User: How does an antibody grip a surface where exposed hydrophobic side chains lie among charged ones? The target is the first OB fold domain of a Replication protein A 70 kDa DNA-binding subunit B/D protein from Trifolieae, and the binder is an antibody Fv.

Target sequence: MAGRFDFLCDAVPGRTSWRFKVRVSRIWEVTGYMRADQVNAVEMVLLDSKGGKIQATLRKQLLYLFQRMLEEELVYVMSFFTVTPSSGAYRSTHHPYKLVFQMKTRIELCESPEIPRYGLSLSTIAEISAVRG

Starting Fv: VH: QVQLVQSGAEVKKPGASVKVSCKAFGYTFTYYYMHWVRQAPGQGLEWVGWIFPRRGDTNYAQKFQGRVTMTRDTSISTAYMELSRLRSDDTAVYYCARADDTLGTLSIWGQGTMVTVSS VL: DIQMTQSPSSVSASVGDRVTIACRASESIDEGLNWYQQRPGKAPQLLIYAADDLFSGVPSRFSGSGSGTDFTLTINSLQPEDFATYYCQQIFTENPTFGGGTKLEIK

Co-folded model of the target and the binder:
Amino acid sequence: MAGRFDFLCDAVPGRTSWRFKVRVSRIWEVTGYMRADQVNAVEMVLLDSKGGKIQATLRKQLLYLFQRMLEEELVYVMSFFTVTPSSGAYRSTHHPYKLVFQMKTRIELCESPEIPRYGLSLSTIAEISAVRG
Amino acid sequence: QVQLVQSGAEVKKPGASVKVSCKAFGYTFTYYYMHWVRQAPGQGLEWVGWIFPRRGDTNYAQKFQGRVTMTRDTSISTAYMELSRLRSDDTAVYYCARADDTLGTLSIWGQGTMVTVSS
Amino acid sequence: DIQMTQSPSSVSASVGDRVTIACRASESIDEGLNWYQQRPGKAPQLLIYAADDLFSGVPSRFSGSGSGTDFTLTINSLQPEDFATYYCQQIFTENPTFGGGTKLEIK
């Protein structure tokens, strides 16, 4: 459904039928406290075309479904998330909420992305200068 | 046009091996799981295994472990399934199928390859 | 591996009938269940994913329900093109497995 994307800044709990076009700006594994050699979750930071950022969590039970398809710096249409408060010491964005992957979550690789790659690099002057050049 | 095109029918003797190919068109081959599913004449669907083409990771049904090998050639967007030490009960149509936005939801299927094992 | 059991193995019905096909998993698979239709001589086609979501282009006379271990596919007002074999599939594990199929035949 082109042209009908939600924006990350609007994400609030209660609604699950979100449809975001996002770049995976960071992605990393989190190990469990009791089992440091086992992946407990995959965390990521998502960026949309308005420059909004949100953290998303892929829990252990769903790693097999999604983890291999997710790669840093790629752009996806992602839909159907649970939205929960972003709390605790492990926040990676200022967004008050985070997204949690569900069995119904869909990710679709966007092979012709509309989200600028340098949007994640607003903090790097060199990349901004090369694009504007 | 997303599609999967498989190699032609094969007739093999017991004890031989067969290698079926599946060429992908119209999408980025390396980003989606590719499954192999077989169907013996008059029987149901049986999952054989999957390969993730980007890394070459594979996972096989226990029944086929040790006899099946799944590979791919990313330069020509082609997946392969090789089944060795063939038996008459390996006679089946072998399908390749691409997963969509999850590991196992198979929305794109090849036309199937008939493999007949007879003495 | 999670075992998927379909019932009935076959059913005879007439155009216009309502048909319900059952699929049972040997352990909970939450909503991780798909349904496929296979017409004779053709490759399977996806009908329903995530237990109850219709795939694009699938007529609304098809519906899925269930969660956990017990799932159903319902076809309201059968059409001639619906006479086919139907398979459920779990995707809850890395080893997706299919049910044995239910053949829907014209009476």
């Amino acid at each position: 459904m082109a042209g009908r994307f939600d924006f990350l800044c609007d994400a609030v709990p209660g609604r699950t039928s979100w449809r975001f076009k996002v770049r995976v700006s960071r992605i990393w594994e989190v190990t469990g406290y009791m089992r440091a050699d086992q992946v407990n979750a995959v965390e990521m930071v998502l960026l949309d075309s308005k420059g909004g950022k949100i953290q998303a969590t892929l829990r252990k039970q769903l790693l097999y479904l999604f983890q291999r398809m997710l790669e840093e710096e790629l752009v996806y249409v992602m839909s159907f998330f649970t939205v929960t408060p972003s709390s605790g010491a492990y926040r990676s964005t200022h967004h008050p909420y985070k997204l949690v992957f569900q069995m119904k979550t869909r990710i679709e690789l966007c092979e012709s992305p509309e989200i600028p790659r340098y949007g994640l690099s607003l903090s790097t002057i060199a990349e901004i200068s090369a694009v504007r050049g | 046009q997303v599609q999967l095109v498989q190699s032609g029918a094969e007739v093999k003797k017991p004890g031989a091996s067969v290698k079926v190919s599946c060429k992908a068109f119209g999408y980025t081959f390396t980003y989606y799981y590719m499954h192999w599913v077989r169907q013996a004449p008059g029987q149901g669907l049986e999952w054989v295994g999957w390969i993730f083409p980007r890394r070459g990771d594979t996972n096989y049904a226990q029944k086929f472990q040790g006899r099946v090998t799944m590979t791919r050639d990313t330069s020509i967007s082609t997946a392969y399934m090789e089944l060795s030490r063939l038996r008459s009960d390996d006679t089946a149509v072998y399908y390749c199928a691409r997963a969509d936005d999850t590991l196992g939801t198979l929305s794109i299927w090849g036309q199937g390859t008939m493999v007949t094992v007879s003495s | 591996d999670i075992q998927m059991t379909q019932s009935p193995s076959s059913v005879s019905a007439s155009v216009g009938d309502r048909v319900t096909i059952a699929c049972r998993a040997s352990e909970s698979i939450d909503e991780g269940l798909n349904w496929y239709q296979q017409r004779p001589g053709k490759a399977p086609q996806l009908l329903i994913y995530a237990a109850d979501d219709l795939f694009s282009g699938v007529p609304s006379r098809f519906s899925g329900s269930g969660s956990g271990t017990d799932f159903t596919l319902t076809i309201n007002s059968l059409q001639p093109e619906d006479f086919a074999t139907y398979y459920c599939q779990q995707i809850f594990t890395e080893n997706p497995t299919f049910g044995g199929g239910t053949k829907l035949e014209i009476k």

Advisor: It has to cover the nonpolar groups while leaving the charges paired or in water. Every structure and outcome here is computed by a model, with no experimental check. Numbering runs sequentially along each chain, not by an antibody scheme.

The target presents a helix carrying Y64, L65, F66, R68 and M69, beside a loop and strand running from M103 to E111. At the start, heavy-chain Y33, W50, F52 and D57 gather around target R68, while CDR-H3 reaches both helix and strand. The light chain meets target Y64, M103, K104 and R106.

User: What does F to D at heavy-chain position 52 do?

Advisor: It is predicted to be severely damaging. Heavy-chain F52, in CDR-H2, rests against target R68 and M69. With aspartate, no reliable binding arrangement emerges. An acid near arginine might look attractive, but it probably cannot replace the ring's nonpolar contact. The starting design remains the current lead.

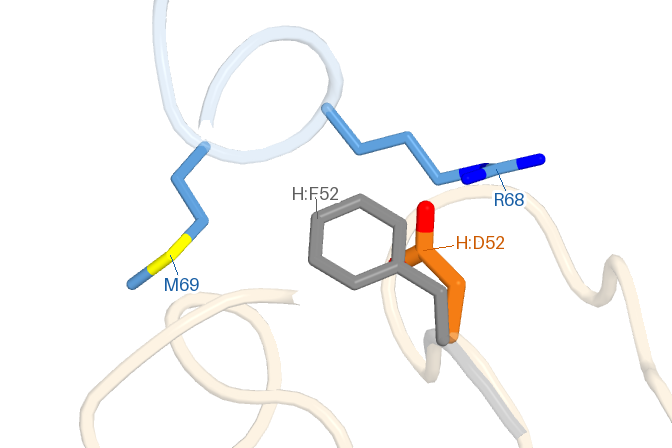
Heavy-chain F to D at position 52, laid onto the earlier pose, with the old side chain gray, the new one orange, and target R68 and M69 blue. The close-ups each come from a single predicted structure, whose polar contacts are dashed; the text goes by what most predictions agree on, which may be fewer bonds.

User: And A to D at heavy-chain position 99?

Advisor: Predicted affinity decreases sharply, so the swap is dropped. This CDR-H3 alanine has no steady contact with the target, yet the variant cannot be placed with confidence. Direct contacts do not explain that; a larger, charged group may disturb the loop's shape.

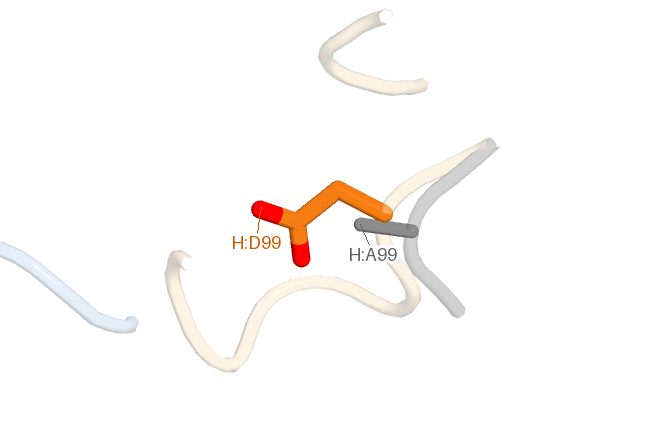
Heavy-chain A to D at position 99, laid onto the earlier pose, with no target residue near enough to draw.

User: What about T to N at heavy-chain position 102?

Advisor: This variant is predicted to bind far better and becomes the current lead. The CDR-H3 threonine only grazes target L65, F66, M69 and T105, whereas asparagine settles against L65 and F66. Neighbouring heavy-chain D101 also gains a hydrogen bond to the backbone of target I107. Removing threonine's branch next to the backbone may let the loop seat more closely.

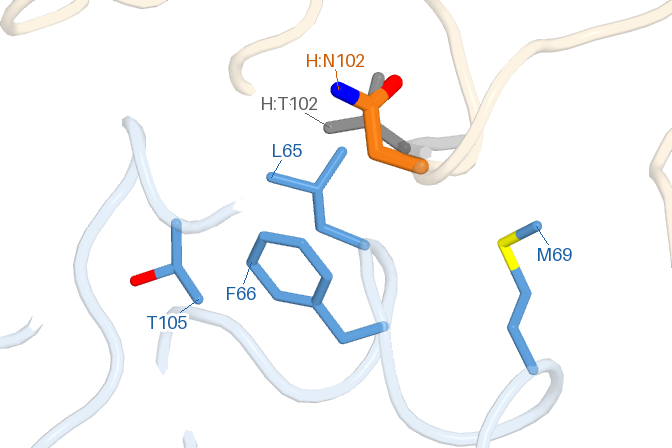
Heavy-chain T to N at position 102, with target L65, F66, M69 and T105.

User: The next step is L to G at heavy-chain position 103. How does it fare?

Advisor: Predicted affinity increases, and the swap is carried forward. Leucine's packing against target Y64 and L65 disappears, but the backbone-to-backbone hydrogen bond with L65 survives. Heavy-chain Y33 and light-chain T93 gain hydrogen bonds to target Y64. Heavy-chain D101 exchanges its earlier hydrogen bond and packing at target I107 for a bond between backbones, and heavy-chain D100 loses a salt bridge to target R106. Glycine's small size and flexibility plausibly allow a fit worth more than the lost contacts.

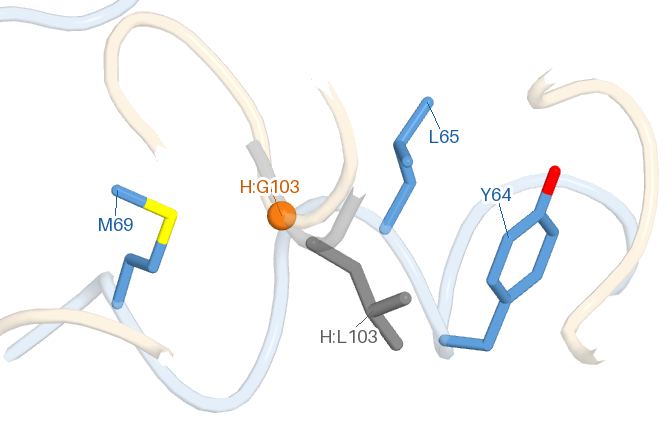
Heavy-chain L to G at position 103, with target Y64, L65 and M69.

User: What happens with Y to E at heavy-chain position 33?

Advisor: It is predicted to destabilize the complex greatly, so tyrosine stays. This CDR-H1 residue lies against target R68 and M69 and hydrogen-bonds to R68 and the Y64 backbone. The glutamate variant has no dependable docked position. Its charge complements arginine, but it probably lacks the reach and flat surface that those contacts need.

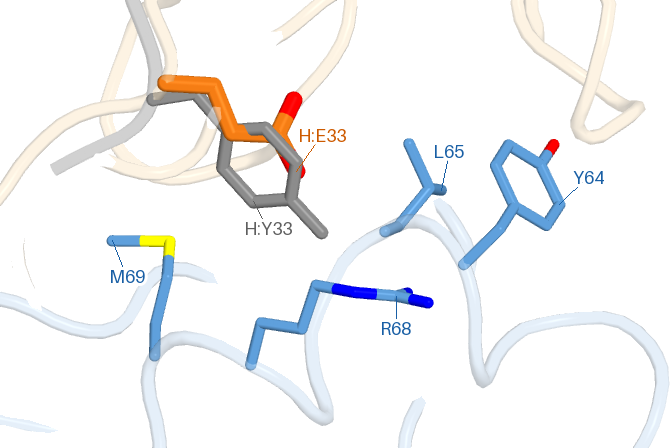
Heavy-chain Y to E at position 33, with target Y64, L65, R68 and M69.

User: And G to M at heavy-chain position 104?

Advisor: The swap is predicted to be advantageous and joins the current lead. Glycine only brushes target L65, while methionine lies against both Y64 and L65, although light-chain T93 loses its hydrogen bond to target Y64. The flexible, nonpolar side chain seems to cover the patch that heavy-chain L103 vacated, from a different point on CDR-H3.

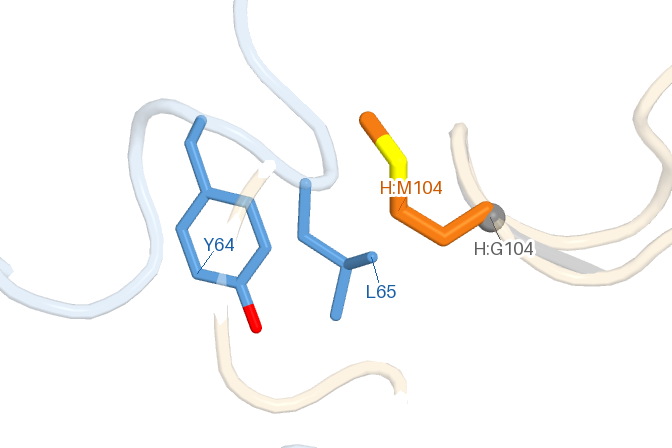
Heavy-chain G to M at position 104, with target Y64 and L65.

User: What does F to Y at light-chain position 92 do?

Advisor: Predicted affinity is about the same, and phenylalanine is retained. This CDR-L3 position keeps its backbone hydrogen bond to target Y64 but loses its packing against target M103. That suggests the ring's contact there contributes little.

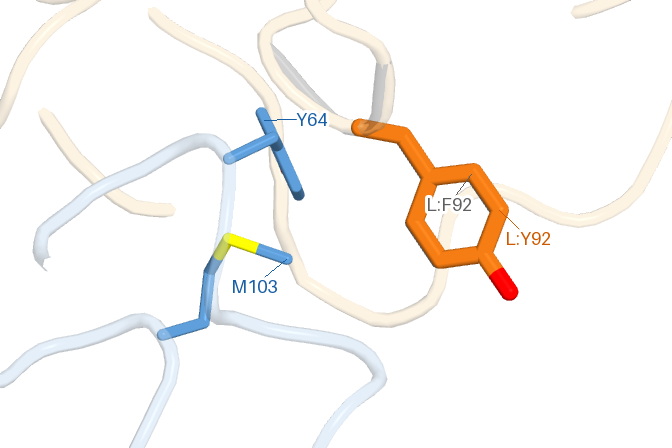
Light-chain F to Y at position 92, with target Y64 and M103.

User: How about F to A at heavy-chain position 52?

Advisor: It is predicted to bind worse than the current lead and is set aside. Where phenylalanine covers target R68 and M69, alanine scarcely reaches R68. Heavy-chain W50 also loses its packing against that arginine, so the ring may help organize its neighbours as well as supplying surface.

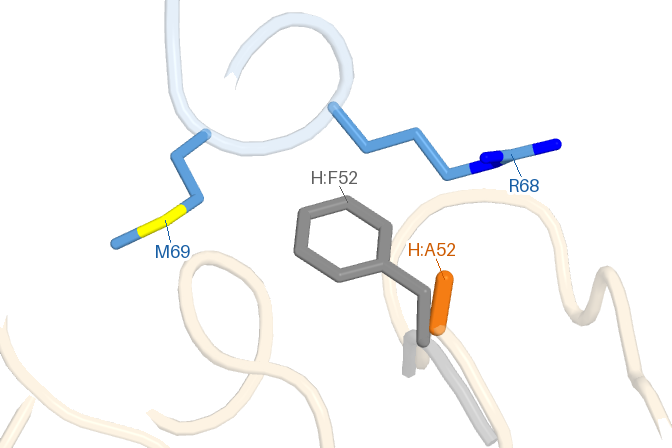
Heavy-chain F to A at position 52, with target R68 and M69.

User: And F to Y at heavy-chain position 52?

Advisor: Predicted affinity decreases, so phenylalanine stays. Tyrosine preserves the packing against target R68 and M69 and even adds a hydrogen bond to the R68 backbone, so the contacts do not explain the loss. Perhaps stripping water from the hydroxyl costs more than the bond repays.

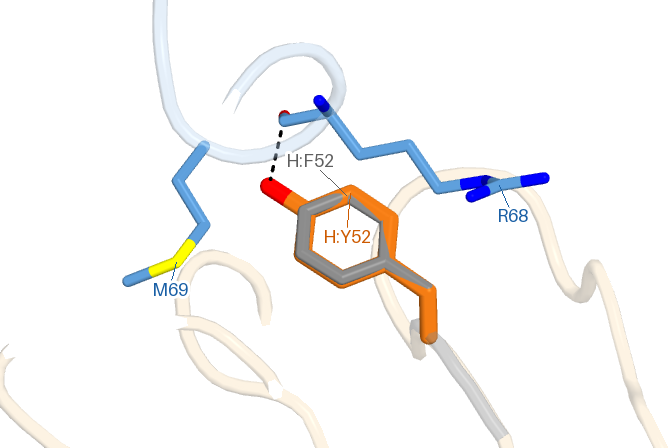
Heavy-chain F to Y at position 52, with target R68 and M69.

User: What comes of I to Y at light-chain position 91?

Advisor: It is predicted to be tolerated, with no clear gain, and is not adopted. Both residues at this CDR-L3 position contact target M103 and hydrogen-bond through their backbone to target Y64. Tyrosine adds packing against target L65 and a hydrogen bond to the M103 backbone. Elsewhere, light-chain D53 meets target F80, while heavy-chain F52 loses its hold on target M69. The gains and the loss may offset each other.

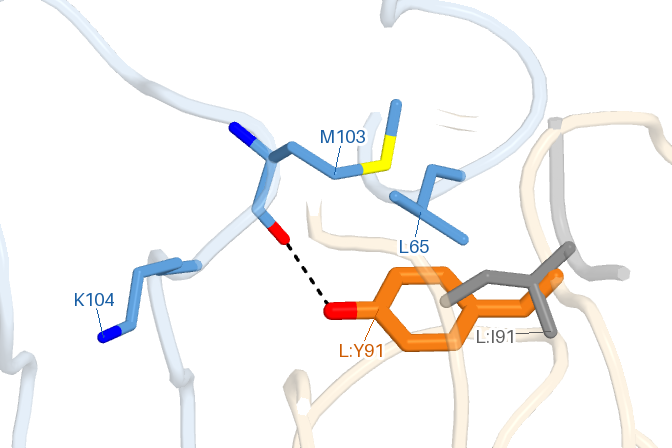
Light-chain I to Y at position 91, with target L65, M103 and K104.

User: This step is G to D at heavy-chain position 103. What happens?

Advisor: The variant is predicted to bind far worse, and glycine is kept. Glycine's backbone hydrogen-bonds to that of target L65, whereas aspartate yields no trustworthy model of the complex. Leucine could make the same bond, so size alone is an unlikely cause. Pressing a charge against a hydrophobic patch is the more plausible problem.

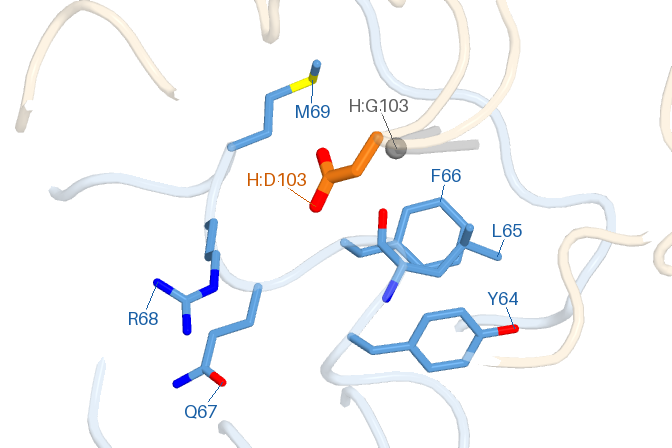
Heavy-chain G to D at position 103, with target Y64, L65, F66, Q67, R68 and M69.

User: What about T to H at heavy-chain position 28?

Advisor: Predicted affinity hardly moves, and the current lead stands. This CDR-H1 threonine hydrogen-bonds to target E111 through both backbone and side chain, while histidine only skims it. Such bonds at the rim probably add little because water can replace them.

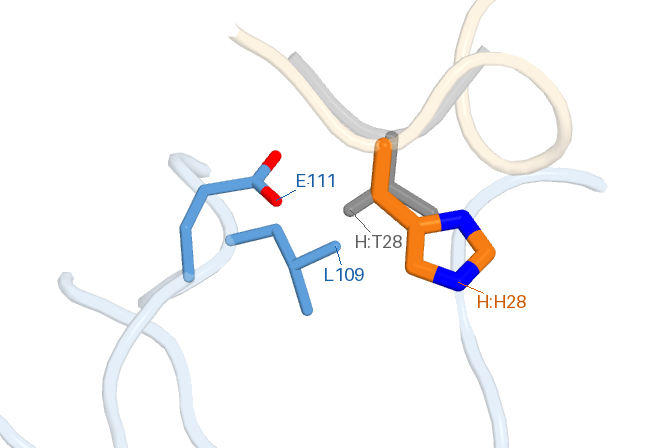
Heavy-chain T to H at position 28, with target L109 and E111.

User: And I to F at light-chain position 91?

Advisor: It is predicted to bind about equally well, so isoleucine remains. Phenylalanine keeps the backbone hydrogen bond to target Y64 and the contact with M103, and also reaches L65. Light-chain E31 gains packing against target K104. As with tyrosine, a ring fits here without a predicted benefit.

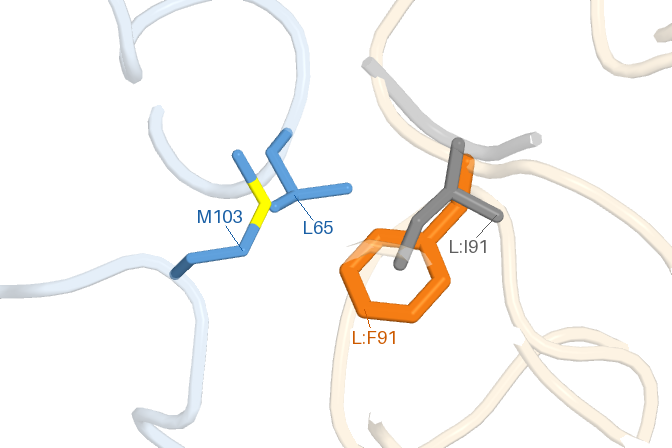
Light-chain I to F at position 91, with target L65 and M103.

User: How does D to E at heavy-chain position 57 fare?

Advisor: It is predicted to neither stabilize nor destabilize the complex appreciably, and aspartate stays. Either acid at this CDR-H2 position forms a salt bridge with target R68. Glutamate also leans against that arginine, and light-chain E94 gains a salt bridge to it. With the charge already paired, further partners may offer little.

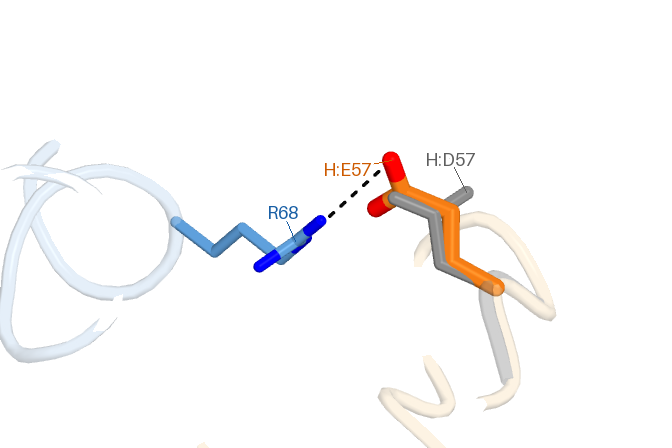
Heavy-chain D to E at position 57, with target R68.

User: What does Y to L at heavy-chain position 31 do?

Advisor: The swap is predicted to be tolerated, but it is no improvement and is not kept. The CDR-H1 tyrosine covers target L74 and L109, while leucine retains only L109. A smaller hydrophobic group appears to be sufficient here.

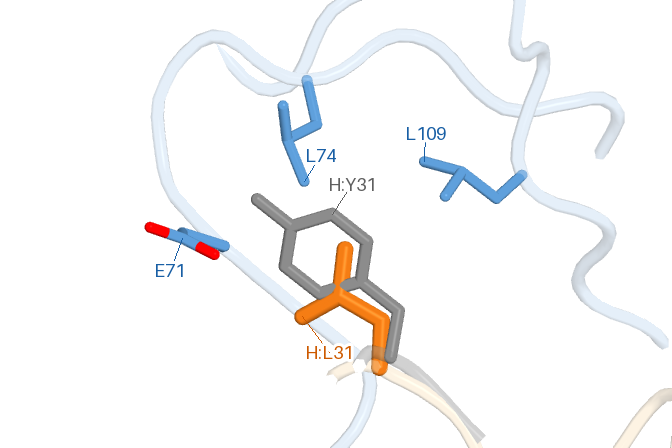
Heavy-chain Y to L at position 31, with target E71, L74 and L109.

User: Which design comes out best overall?

Advisor: The one with three adjacent heavy-chain swaps in CDR-H3: T to N at position 102, L to G at position 103 and G to M at position 104. It is predicted to bind far better than the start, and its interface is modelled with confidence.

Final Fv: VH: QVQLVQSGAEVKKPGASVKVSCKAFGYTFTYYYMHWVRQAPGQGLEWVGWIFPRRGDTNYAQKFQGRVTMTRDTSISTAYMELSRLRSDDTAVYYCARADDNGMTLSIWGQGTMVTVSS VL: DIQMTQSPSSVSASVGDRVTIACRASESIDEGLNWYQQRPGKAPQLLIYAADDLFSGVPSRFSGSGSGTDFTLTINSLQPEDFATYYCQQIFTENPTFGGGTKLEIK

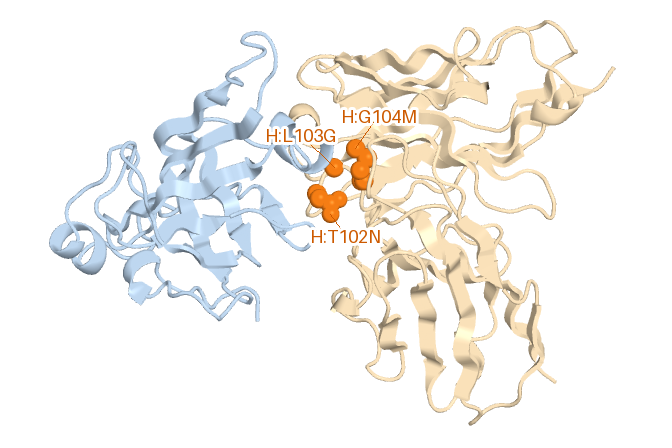
The whole final complex, with the target pale blue, the binder pale orange and the side chains that differ from the start as orange spheres.

User: So what does this target want from a binder?

Advisor: The predictions favor a CDR-H3 that fits closely over target Y64, L65 and F66. On the heavy chain, that means asparagine at 102 for packing, glycine at 103 where the backbones meet, and nonpolar methionine at 104. Beside them, heavy-chain D101 pairs with target R106 and the I107 backbone.

Around target R68 and M69, they favor heavy-chain Y33 and F52, the latter preferred even over tyrosine, with either acid at heavy-chain 57. Light-chain D52 and D53 pair with target K104, though no swap tests them. There is more latitude at heavy-chain 28 and 31, and at light-chain 91 and 92, whose hydrogen bonds to target Y64 use their backbones.

The predictions argue against shrinking heavy-chain F52 and, most strongly, against acids at heavy-chain 33, 52, 99 or 103. A nearby target arginine is not reason enough to put a negative charge where a ring or a close backbone fit does the work.